# Antibody Fv design against a DUF3768 domain protein

The site on this DUF3768 domain-containing protein from Rhodobacterales poses a mixed chemical problem. Its loops carry carboxylates among prolines and tyrosines, while nearby strands and helices present both hydrophobic and basic side chains. A binder has to cover nonpolar surface without stranding charges away from water.

Target sequence: MTDTLVLTAEEEAVRQRNILIGQQNDRFRATWGADFSIPGRIVMTRSLAELPPSAQVQIIQSVQTFDNFTEDNDPYLDRVFGAFEIESEGQTVELFWKIDLYDRDYHYGSETPDDPKQTRRVLTIMRRSEY

Starting Fv: VH: EVQLVQSGAEVKKPGDSLKISCKGSGYTFTRYWIGWVRQKPGKGLEWMGIIDPRSSYIRYSPSSLGQVSISVDKSISTAYLQWSSLKASDTAMYYCARTKSPVQRDYDEDDFDYWGQGTLVTVSS VL: QSVLTQPPSVSAAPGQKVTISCSGSNSNFLYSLISWYQQLPETAPKLLIYENNKRPSGIPDRFSGSKSGTSATLGITGLQTGDEADYYCGTDWSSPLPKVFGTGTKVTVL

Predicted complex (target, then binder):
Amino acid sequence: MTDTLVLTAEEEAVRQRNILIGQQNDRFRATWGADFSIPGRIVMTRSLAELPPSAQVQIIQSVQTFDNFTEDNDPYLDRVFGAFEIESEGQTVELFWKIDLYDRDYHYGSETPDDPKQTRRVLTIMRRSEY
Amino acid sequence: EVQLVQSGAEVKKPGDSLKISCKGSGYTFTRYWIGWVRQKPGKGLEWMGIIDPRSSYIRYSPSSLGQVSISVDKSISTAYLQWSSLKASDTAMYYCARTKSPVQRDYDEDDFDYWGQGTLVTVSS
Amino acid sequence: QSVLTQPPSVSAAPGQKVTISCSGSNSNFLYSLISWYQQLPETAPKLLIYENNKRPSGIPDRFSGSKSGTSATLGITGLQTGDEADYYCGTDWSSPLPKVFGTGTKVTVL
Repeated sequence: MTDTLVLTAEEEAVRQRNILIGQQNDRFRATWGADFSIPGRIVMTRSLAELPPSAQVQIIQSVQTFDNFTEDNDPYLDRVFGAFEIESEGQTVELFWKIDLYDRDYHYGSETPDDPKQTRRVLTIMRRSEY
Repeated sequence: EVQLVQSGAEVKKPGDSLKISCKGSGYTFTRYWIGWVRQKPGKGLEWMGIIDPRSSYIRYSPSSLGQVSISVDKSISTAYLQWSSLKASDTAMYYCARTKSPVQRDYDEDDFDYWGQGTLVTVSS
Repeated sequence: QSVLTQPPSVSAAPGQKVTISCSGSNSNFLYSLISWYQQLPETAPKLLIYENNKRPSGIPDRFSGSKSGTSATLGITGLQTGDEADYYCGTDWSSPLPKVFGTGTKVTVL
């Protein structure tokens, strides 16, 4: 885009904040919450427990390694959402993952989402039909 | 009662700056996102962006990024839409709108359930 | 810039049914729930349907919605003269994607 977006200082700060949030989100997914410097929870909906264990492993691996971010599906650069599929029992299972950024008590959205000390992530994995 | 009251109509020339406002009342201002939607004469609705008043987190539409600024002053429960240099193509009705549900997460955007009355901005030489 | 496609107009006599389509094939449409807004002449839009098929309190059940694949539909039964308005579909943002509105459909009551 040569239209040459000249961002204000304020807009550039928002962009950089989102990039930092995205890096933290990537680490949270990749480590599956084991990096306690980026605290949070991981939730899989009940319908995913109905799937065979091999499918559940595929789901975890797909979310940990997800990198198919594009301008269409991640326009804000904060890497909070992804659509993916796995194969189970001859059927395609269509899934979403998303990360929500809460305050320390998991009550409301974080006021400083780029500060992991004040932020708690919830990674939710669900069927697309459940969304 | 939930209300969004917008500032009055504006008649401007190209190159002028402008800041229009949207004051929320009847609810806890910081618990709901405020969005801006424009409607050019005879045209449809176009989402411009949205702001979380609590964190000042903003998302702009691609067409609005770099063209307009969204902000809040939460001490007076007011959201703003601001241009540094208006163009004739900015002539439109501008609505603010509040999300239907309280924000429970930073990225929990929702549909617009309450709308301001609109601010007509006319930019002509 | 993404946009959801709607027919420019539909019309029917009082008491009849109209349907309004809304189609899209991008991430905003495919991965979002669809909402519908009514805009009466000279007024701000009003939320009519959310989450594909749910009605806010105060919206009568003669308004209905559905979504399937790349298409969503608003149905209005028992058409009344007060239903003459512009109708817009929009991406609900149950996903964190940009909000997009449809091109709008003018409903005329004959």

Every statement about binding rests on a computed assessment of a modelled interface, and neither structures nor outcomes were measured.

H: and L: mark the binder's heavy and light chains, each numbered sequentially, and unprefixed residues belong to the target. Each variant was compared with the parent, the best design up to that point. The first parent was the starting Fv, which the model could not place reliably on the target.

## H:Arg59Ser and L:Ser95Phe

With H:Arg59Ser in CDR-H2 and L:Ser95Phe in CDR-L3, the Fv was expected to be a weaker binder. One loop lost a positive charge and the other gained an aromatic ring, but neither design had a dependable pose to explain the drop.

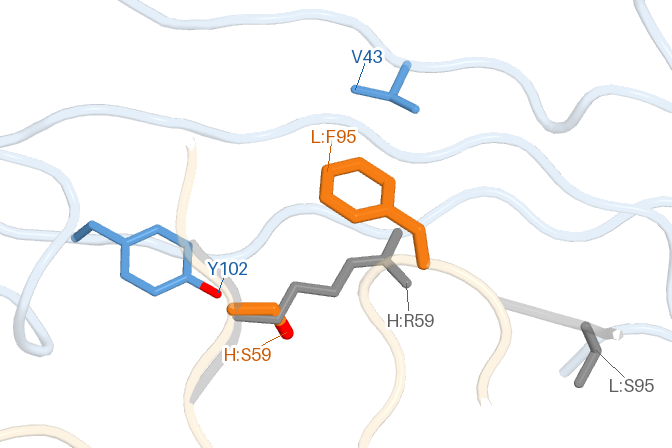
L:Ser95Phe and H:Arg59Ser near Val43 and Tyr102, with the parent laid onto the new pose, old side chains gray, new ones orange and target residues blue. Each close-up shows one of several predicted models, with close polar atoms joined by dashes; some don't hold up in repeat predictions, and the text doesn't count them.

## H:Arg59Gln and H:Tyr107Met

Predicted binding was weaker after H:Arg59Gln and the CDR-H3 replacement H:Tyr107Met. Glutamine kept polarity without charge, and methionine swapped a ring for a flexible chain. The placement stayed uncertain, so no contact could be blamed.

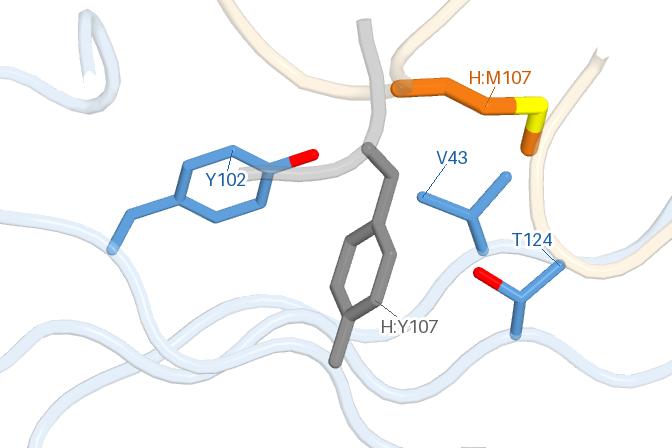
H:Tyr107Met near Val43, Tyr102 and Thr124, with the parent laid onto the new pose.

## H:Asp106Pro and H:Tyr107Lys

H:Asp106Pro and H:Tyr107Lys left predicted binding about the same. Both new CDR-H3 residues grazed Lys98, and the proline also brushed Asp100. These marginal contacts brought no advantage, and the starting Fv remained the parent.

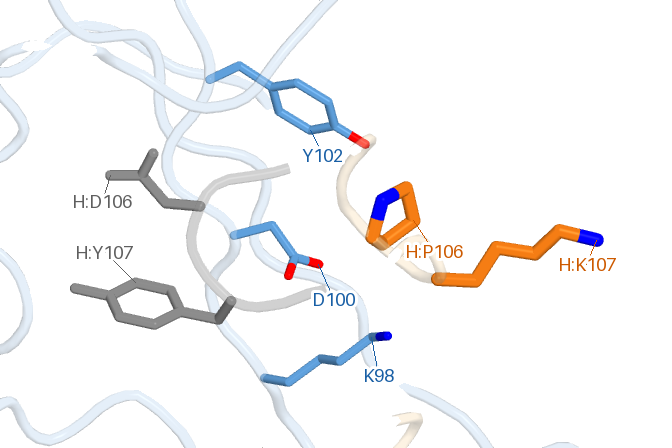
H:Asp106Pro and H:Tyr107Lys near Lys98, Asp100 and Tyr102, with the parent laid onto the new pose.

## L:Asn26Phe and L:Pro98Ser

The variant carrying L:Asn26Phe in CDR-L1 and L:Pro98Ser in CDR-L3 was less likely to bind, by the model. Removing a proline can loosen a loop, but without a settled pose the cause remained unknown.

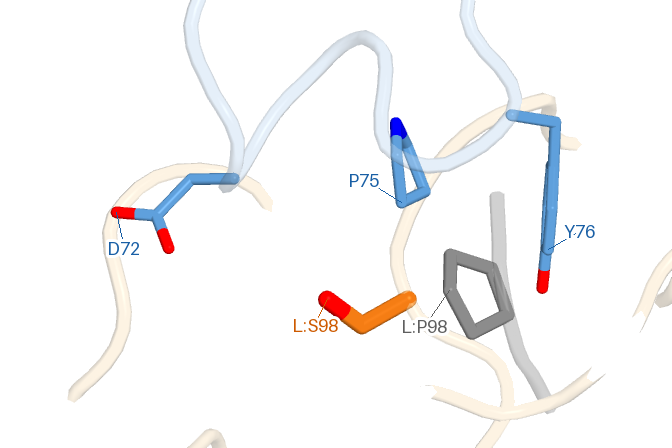
L:Pro98Ser with Asp72, Pro75 and Tyr76.

## H:Arg54Asn and H:Ile58Phe

H:Arg54Asn together with H:Ile58Phe was computed to be unfavorable. The pair removed a charge from CDR-H2 and enlarged a hydrophobic side chain. Again there were no trustworthy contacts to interpret.

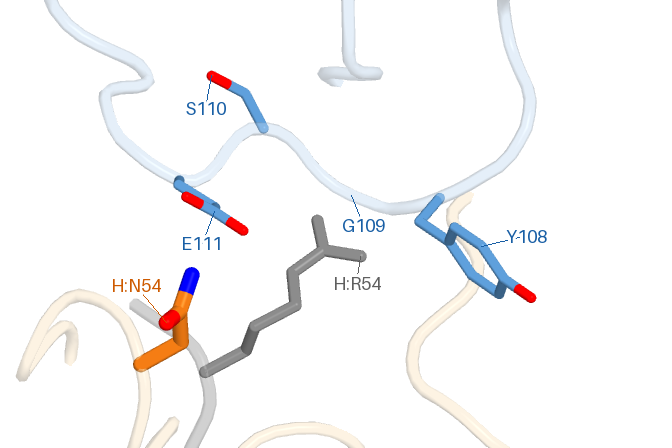
H:Arg54Asn beside Tyr108, Gly109, Ser110 and Glu111.

## H:Tyr57Arg and L:Ser94Phe

Predicted binding was stronger with H:Tyr57Arg and L:Ser94Phe, and the Fv now took a defined pose. In CDR-H2, H:Arg57 formed a salt bridge with Asp78 and rested against Pro113. In CDR-L3, L:Phe94 packed against Met126, Tyr131 and Lys98, whose long hydrocarbon stem can support a ring.

The neighboring H:Arg59 also paired with Asp78 and lay against Tyr76. A charged anchor and a separate nonpolar patch plausibly fixed the orientation, although the share of each replacement was not isolated. This variant became the parent.

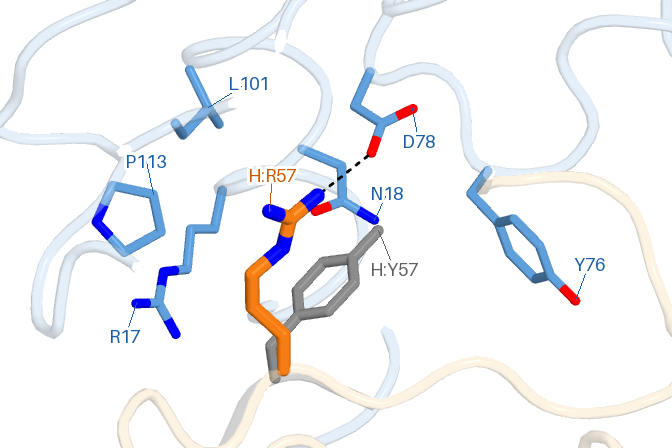
H:Tyr57Arg among Arg17, Asn18, Tyr76, Asp78, Leu101 and Pro113.

## H:Arg59Val and H:Val103Ser

H:Arg59Val with H:Val103Ser was expected to give a much weaker binder. The defined pose disappeared. H:Val103 in CDR-H3 had only skimmed Gly109, whereas H:Arg59 had engaged both Tyr76 and Asp78. Short, neutral valine cannot make a salt bridge, so that replacement was the likelier cause.

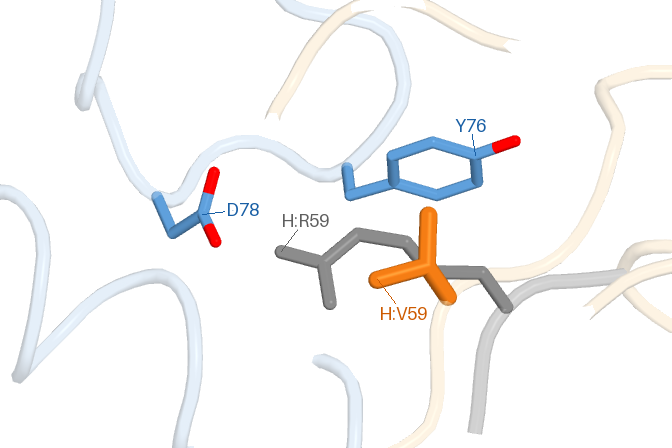
H:Arg59Val facing Tyr76 and Asp78.

## H:Arg57Tyr and L:Tyr31Phe

The model made binding far less likely after H:Arg57Tyr and L:Tyr31Phe. Restoring tyrosine at H:57 removed a partner for Asp78, and the pose became uncertain again. L:Tyr31 in CDR-L1 had packed on Ala83 and Phe96, which phenylalanine could in principle also do. That pointed toward the lost charge, though a role for the tyrosine hydroxyl was not excluded.

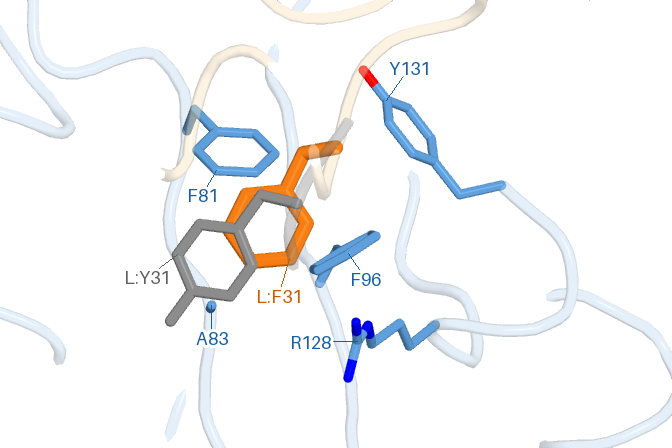
L:Tyr31Phe with Phe81, Ala83, Phe96, Arg128 and Tyr131.

## H:Arg54Met and H:Arg59Ile

The combination of H:Arg54Met and H:Arg59Ile was computed to be strongly unfavorable. H:Arg54 had made salt bridges with Asp103 and Glu111, packed on Tyr108 and Glu111, and hydrogen-bonded to the Gly109 backbone. H:Arg59 had held Tyr76 and Asp78. No reliable pose survived the removal of both charges, and their effects could not be separated.

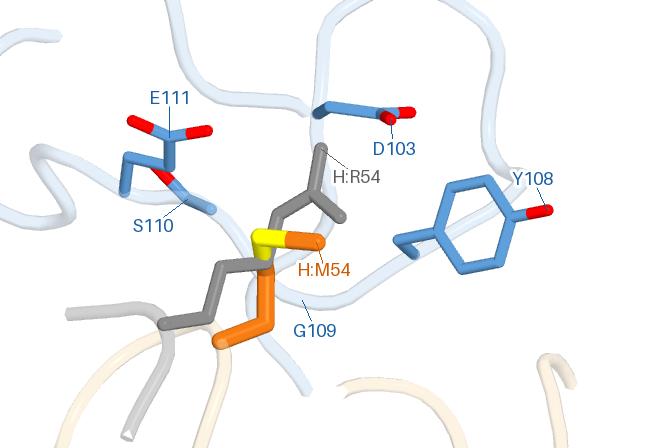
H:Arg54Met near Asp103 and the loop from Tyr108 to Glu111.

## H:Arg54Tyr, H:Arg59Ser and L:Phe94Trp

Predicted binding was much weaker with H:Arg54Tyr, H:Arg59Ser and L:Phe94Trp. The same two arginines gave way to neutral residues, and a larger ring replaced the one lying on Lys98, Met126 and Tyr131. The model could no longer place the Fv. The missing salt bridges could have sufficed, so little was learned about tryptophan.

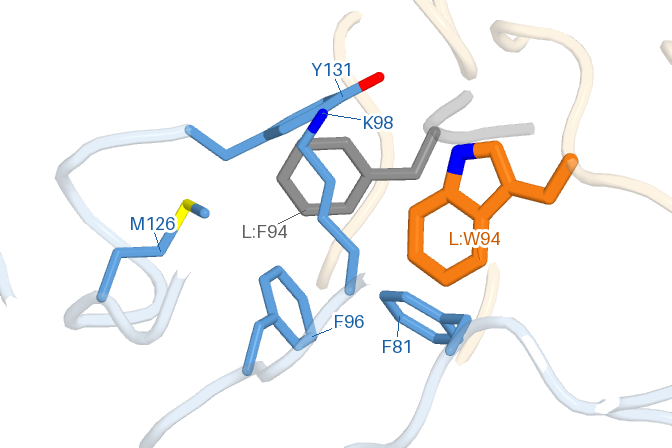
L:Phe94Trp near Phe81, Phe96, Lys98, Met126 and Tyr131, with the variant laid onto the parent's pose.

## H:Arg59Met and L:Asp92Glu

H:Arg59Met plus L:Asp92Glu made the Fv far less likely to bind, by the model. L:Asp92 in CDR-L3 had no persistent target contact. Methionine can mimic the stem of arginine against Tyr76 but offers no charge to Asp78. The loss of the pose therefore suggested that length alone was insufficient, unless the glutamate had disturbed its own loop.

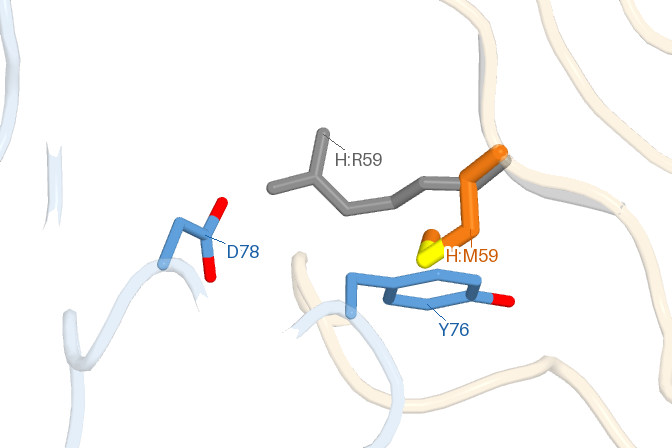
H:Arg59Met by Tyr76 and Asp78, with the variant laid onto the parent's pose.

## H:Arg59Gln and L:Asp92Val

A weaker binder was expected from H:Arg59Gln and L:Asp92Val. The pose was lost here too, although the decline was smaller than in the preceding variant. Glutamine can donate hydrogen bonds to a carboxylate but cannot balance its charge. No contacts were available to explain the milder penalty.

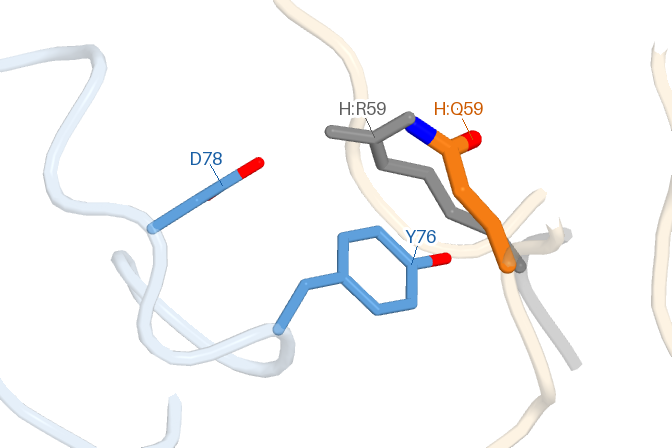
H:Arg59Gln with Tyr76 and Asp78.

## H:Arg105Lys and L:Trp93Pro

H:Arg105Lys and L:Trp93Pro were computed to be favorable, and were carried forward. The CDR-H3 residue traded a glancing contact with Tyr102 for equally slight ones with Lys98 and Asp100. L:Pro93 kept the backbone hydrogen bond to Tyr131 that tryptophan had made, so that bond did not need the indole. Elsewhere, H:Arg54 stopped packing on Tyr108.

These shifts did not explain the gain. Proline may have stiffened CDR-L3 in a useful shape.

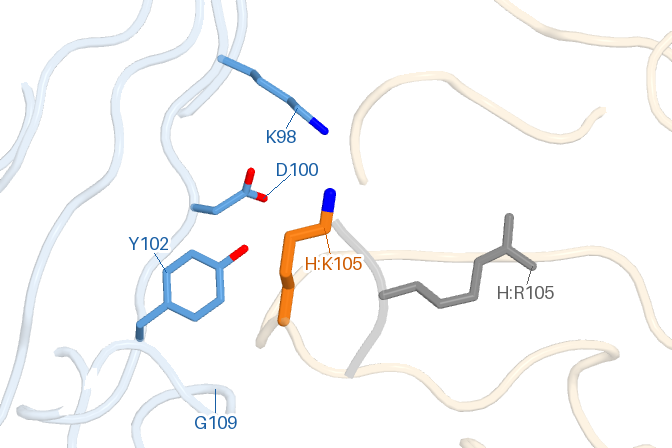
H:Arg105Lys near Lys98, Asp100, Tyr102 and Gly109, with the parent laid onto the new pose.

## H:Arg54Leu and H:Thr99Ile

With H:Arg54Leu and H:Thr99Ile, predicted binding was much stronger. H:Arg54 had packed on Glu111, paired with its charge and hydrogen-bonded to the Gly109 backbone. Leucine gave up the polar interactions and lay along Gly109, Ser110 and Glu111. H:99 in CDR-H3 made no lasting target contact as either residue.

The interface also shifted. H:Ser55 gained packing on Pro113 and H:Val103 on Tyr102, while H:Gly66 made a backbone hydrogen bond to Glu11. L:Phe94 left Phe81 and Lys98, and L:Asp92 lost a backbone bond to Tyr131.

An exposed salt bridge can be worth little, and a compact side chain may have seated better on this loop, though H:Ile99 could also have helped indirectly. The earlier methionine and tyrosine at H:54 had both come with the loss of H:Arg59, so they had not shown that this position needed a charge. This variant became the parent.

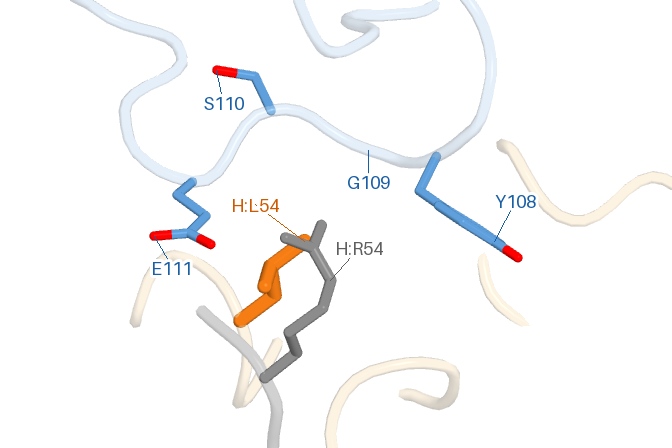
H:Arg54Leu against Tyr108, Gly109, Ser110 and Glu111.

## H:Pro53Ala, H:Lys100Ile and H:Gln104Glu

H:Pro53Ala in CDR-H2, with H:Lys100Ile and H:Gln104Glu in CDR-H3, made the Fv more likely to bind, by the model. None of these positions touched the target steadily before or after. H:Ile58 gained a backbone hydrogen bond to Asn18, and L:Pro96 gained packing on Tyr131. H:Leu54 lost Ser110, and H:Gly66 lost its bond to Glu11. The benefit was probably indirect, perhaps through loop shape, and all three replacements were kept.

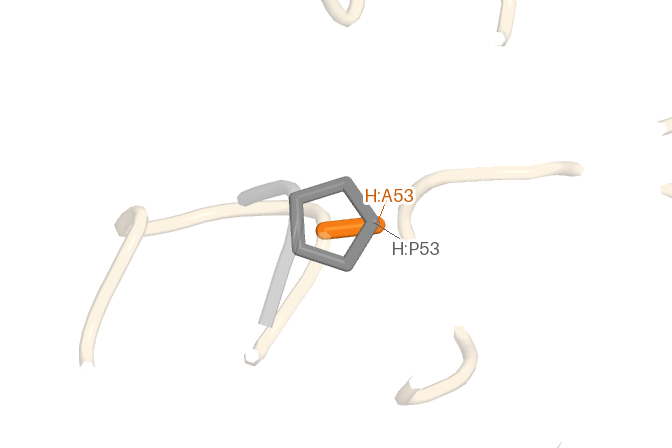
H:Pro53Ala, with no target residue near enough to be drawn.

## H:Arg59Ile, L:Tyr31Phe and L:Pro96Ile

H:Arg59Ile, L:Tyr31Phe and L:Pro96Ile yielded what was expected to be a far weaker binder. In the parent, H:Arg59 engaged Tyr76 and Asp78, L:Tyr31 packed on Ala83, Phe96 and Arg128, and L:Pro96 in CDR-L3 rested on Phe81 and Tyr131. The variant had no dependable pose. Losing the arginine fitted the earlier pattern, but the missing hydroxyl or proline ring may have contributed.

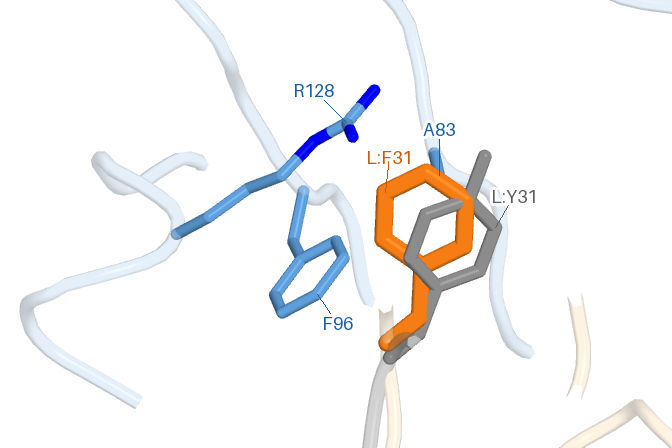
L:Tyr31Phe near Ala83, Phe96 and Arg128, with the variant laid onto the parent's pose.

## The resulting design and what the predictions favor

The best design was the variant that introduced H:Pro53Ala, H:Lys100Ile and H:Gln104Glu. It also retained H:Tyr57Arg, L:Ser94Phe, H:Arg105Lys, L:Trp93Pro, H:Arg54Leu and H:Thr99Ile. Its interface was modelled with confidence, and its predicted binding was far stronger than that of the starting Fv.

Final Fv: VH: EVQLVQSGAEVKKPGDSLKISCKGSGYTFTRYWIGWVRQKPGKGLEWMGIIDALSSRIRYSPSSLGQVSISVDKSISTAYLQWSSLKASDTAMYYCARIISPVEKDYDEDDFDYWGQGTLVTVSS VL: QSVLTQPPSVSAAPGQKVTISCSGSNSNFLYSLISWYQQLPETAPKLLIYENNKRPSGIPDRFSGSKSGTSATLGITGLQTGDEADYYCGTDPFSPLPKVFGTGTKVTVL

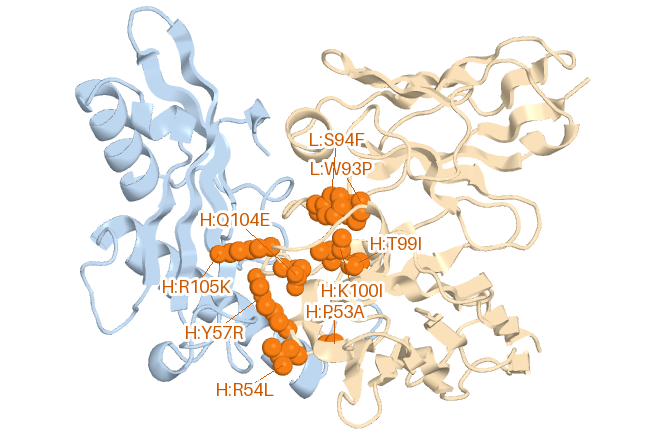
The final complex, with the target pale blue, the binder pale orange and side chains that differ from the start as orange spheres.

The predictions favored arginines at H:57 and H:59, both paired with Asp78, with H:Arg59 also lying on Tyr76. Every variant that replaced either was predicted to bind more weakly, although each carried other changes too.

Along the loop from Tyr108 to Pro113, the favored design used close packing by H:Leu54, H:Ser55, H:Arg31 and H:Val103, the last also contacting Tyr102. Framework H:Lys74 supplied a charge for Glu111. H:Ile58 and H:Tyr60 covered Val14, H:Leu65 met Leu7, and backbone hydrogen bonds from H:Ser55 and H:Ile58 reached Arg17 and Asn18.

On the light chain, the preferred surface was aromatic and nonpolar. L:Tyr31 covered Ala83, Phe96 and Arg128, while L:Pro96, L:Leu97 and L:Pro98 spanned Asn73, Pro75, Tyr76, Phe81 and Tyr131. L:Phe94 arrived with the first defined pose but was not among the final steady contacts.

The clearest thing to avoid, by these predictions, was a neutral side chain in place of either arginine facing Asp78. Replacing L:Tyr31 or the prolines at L:96 and L:98 also warranted caution, on weaker evidence.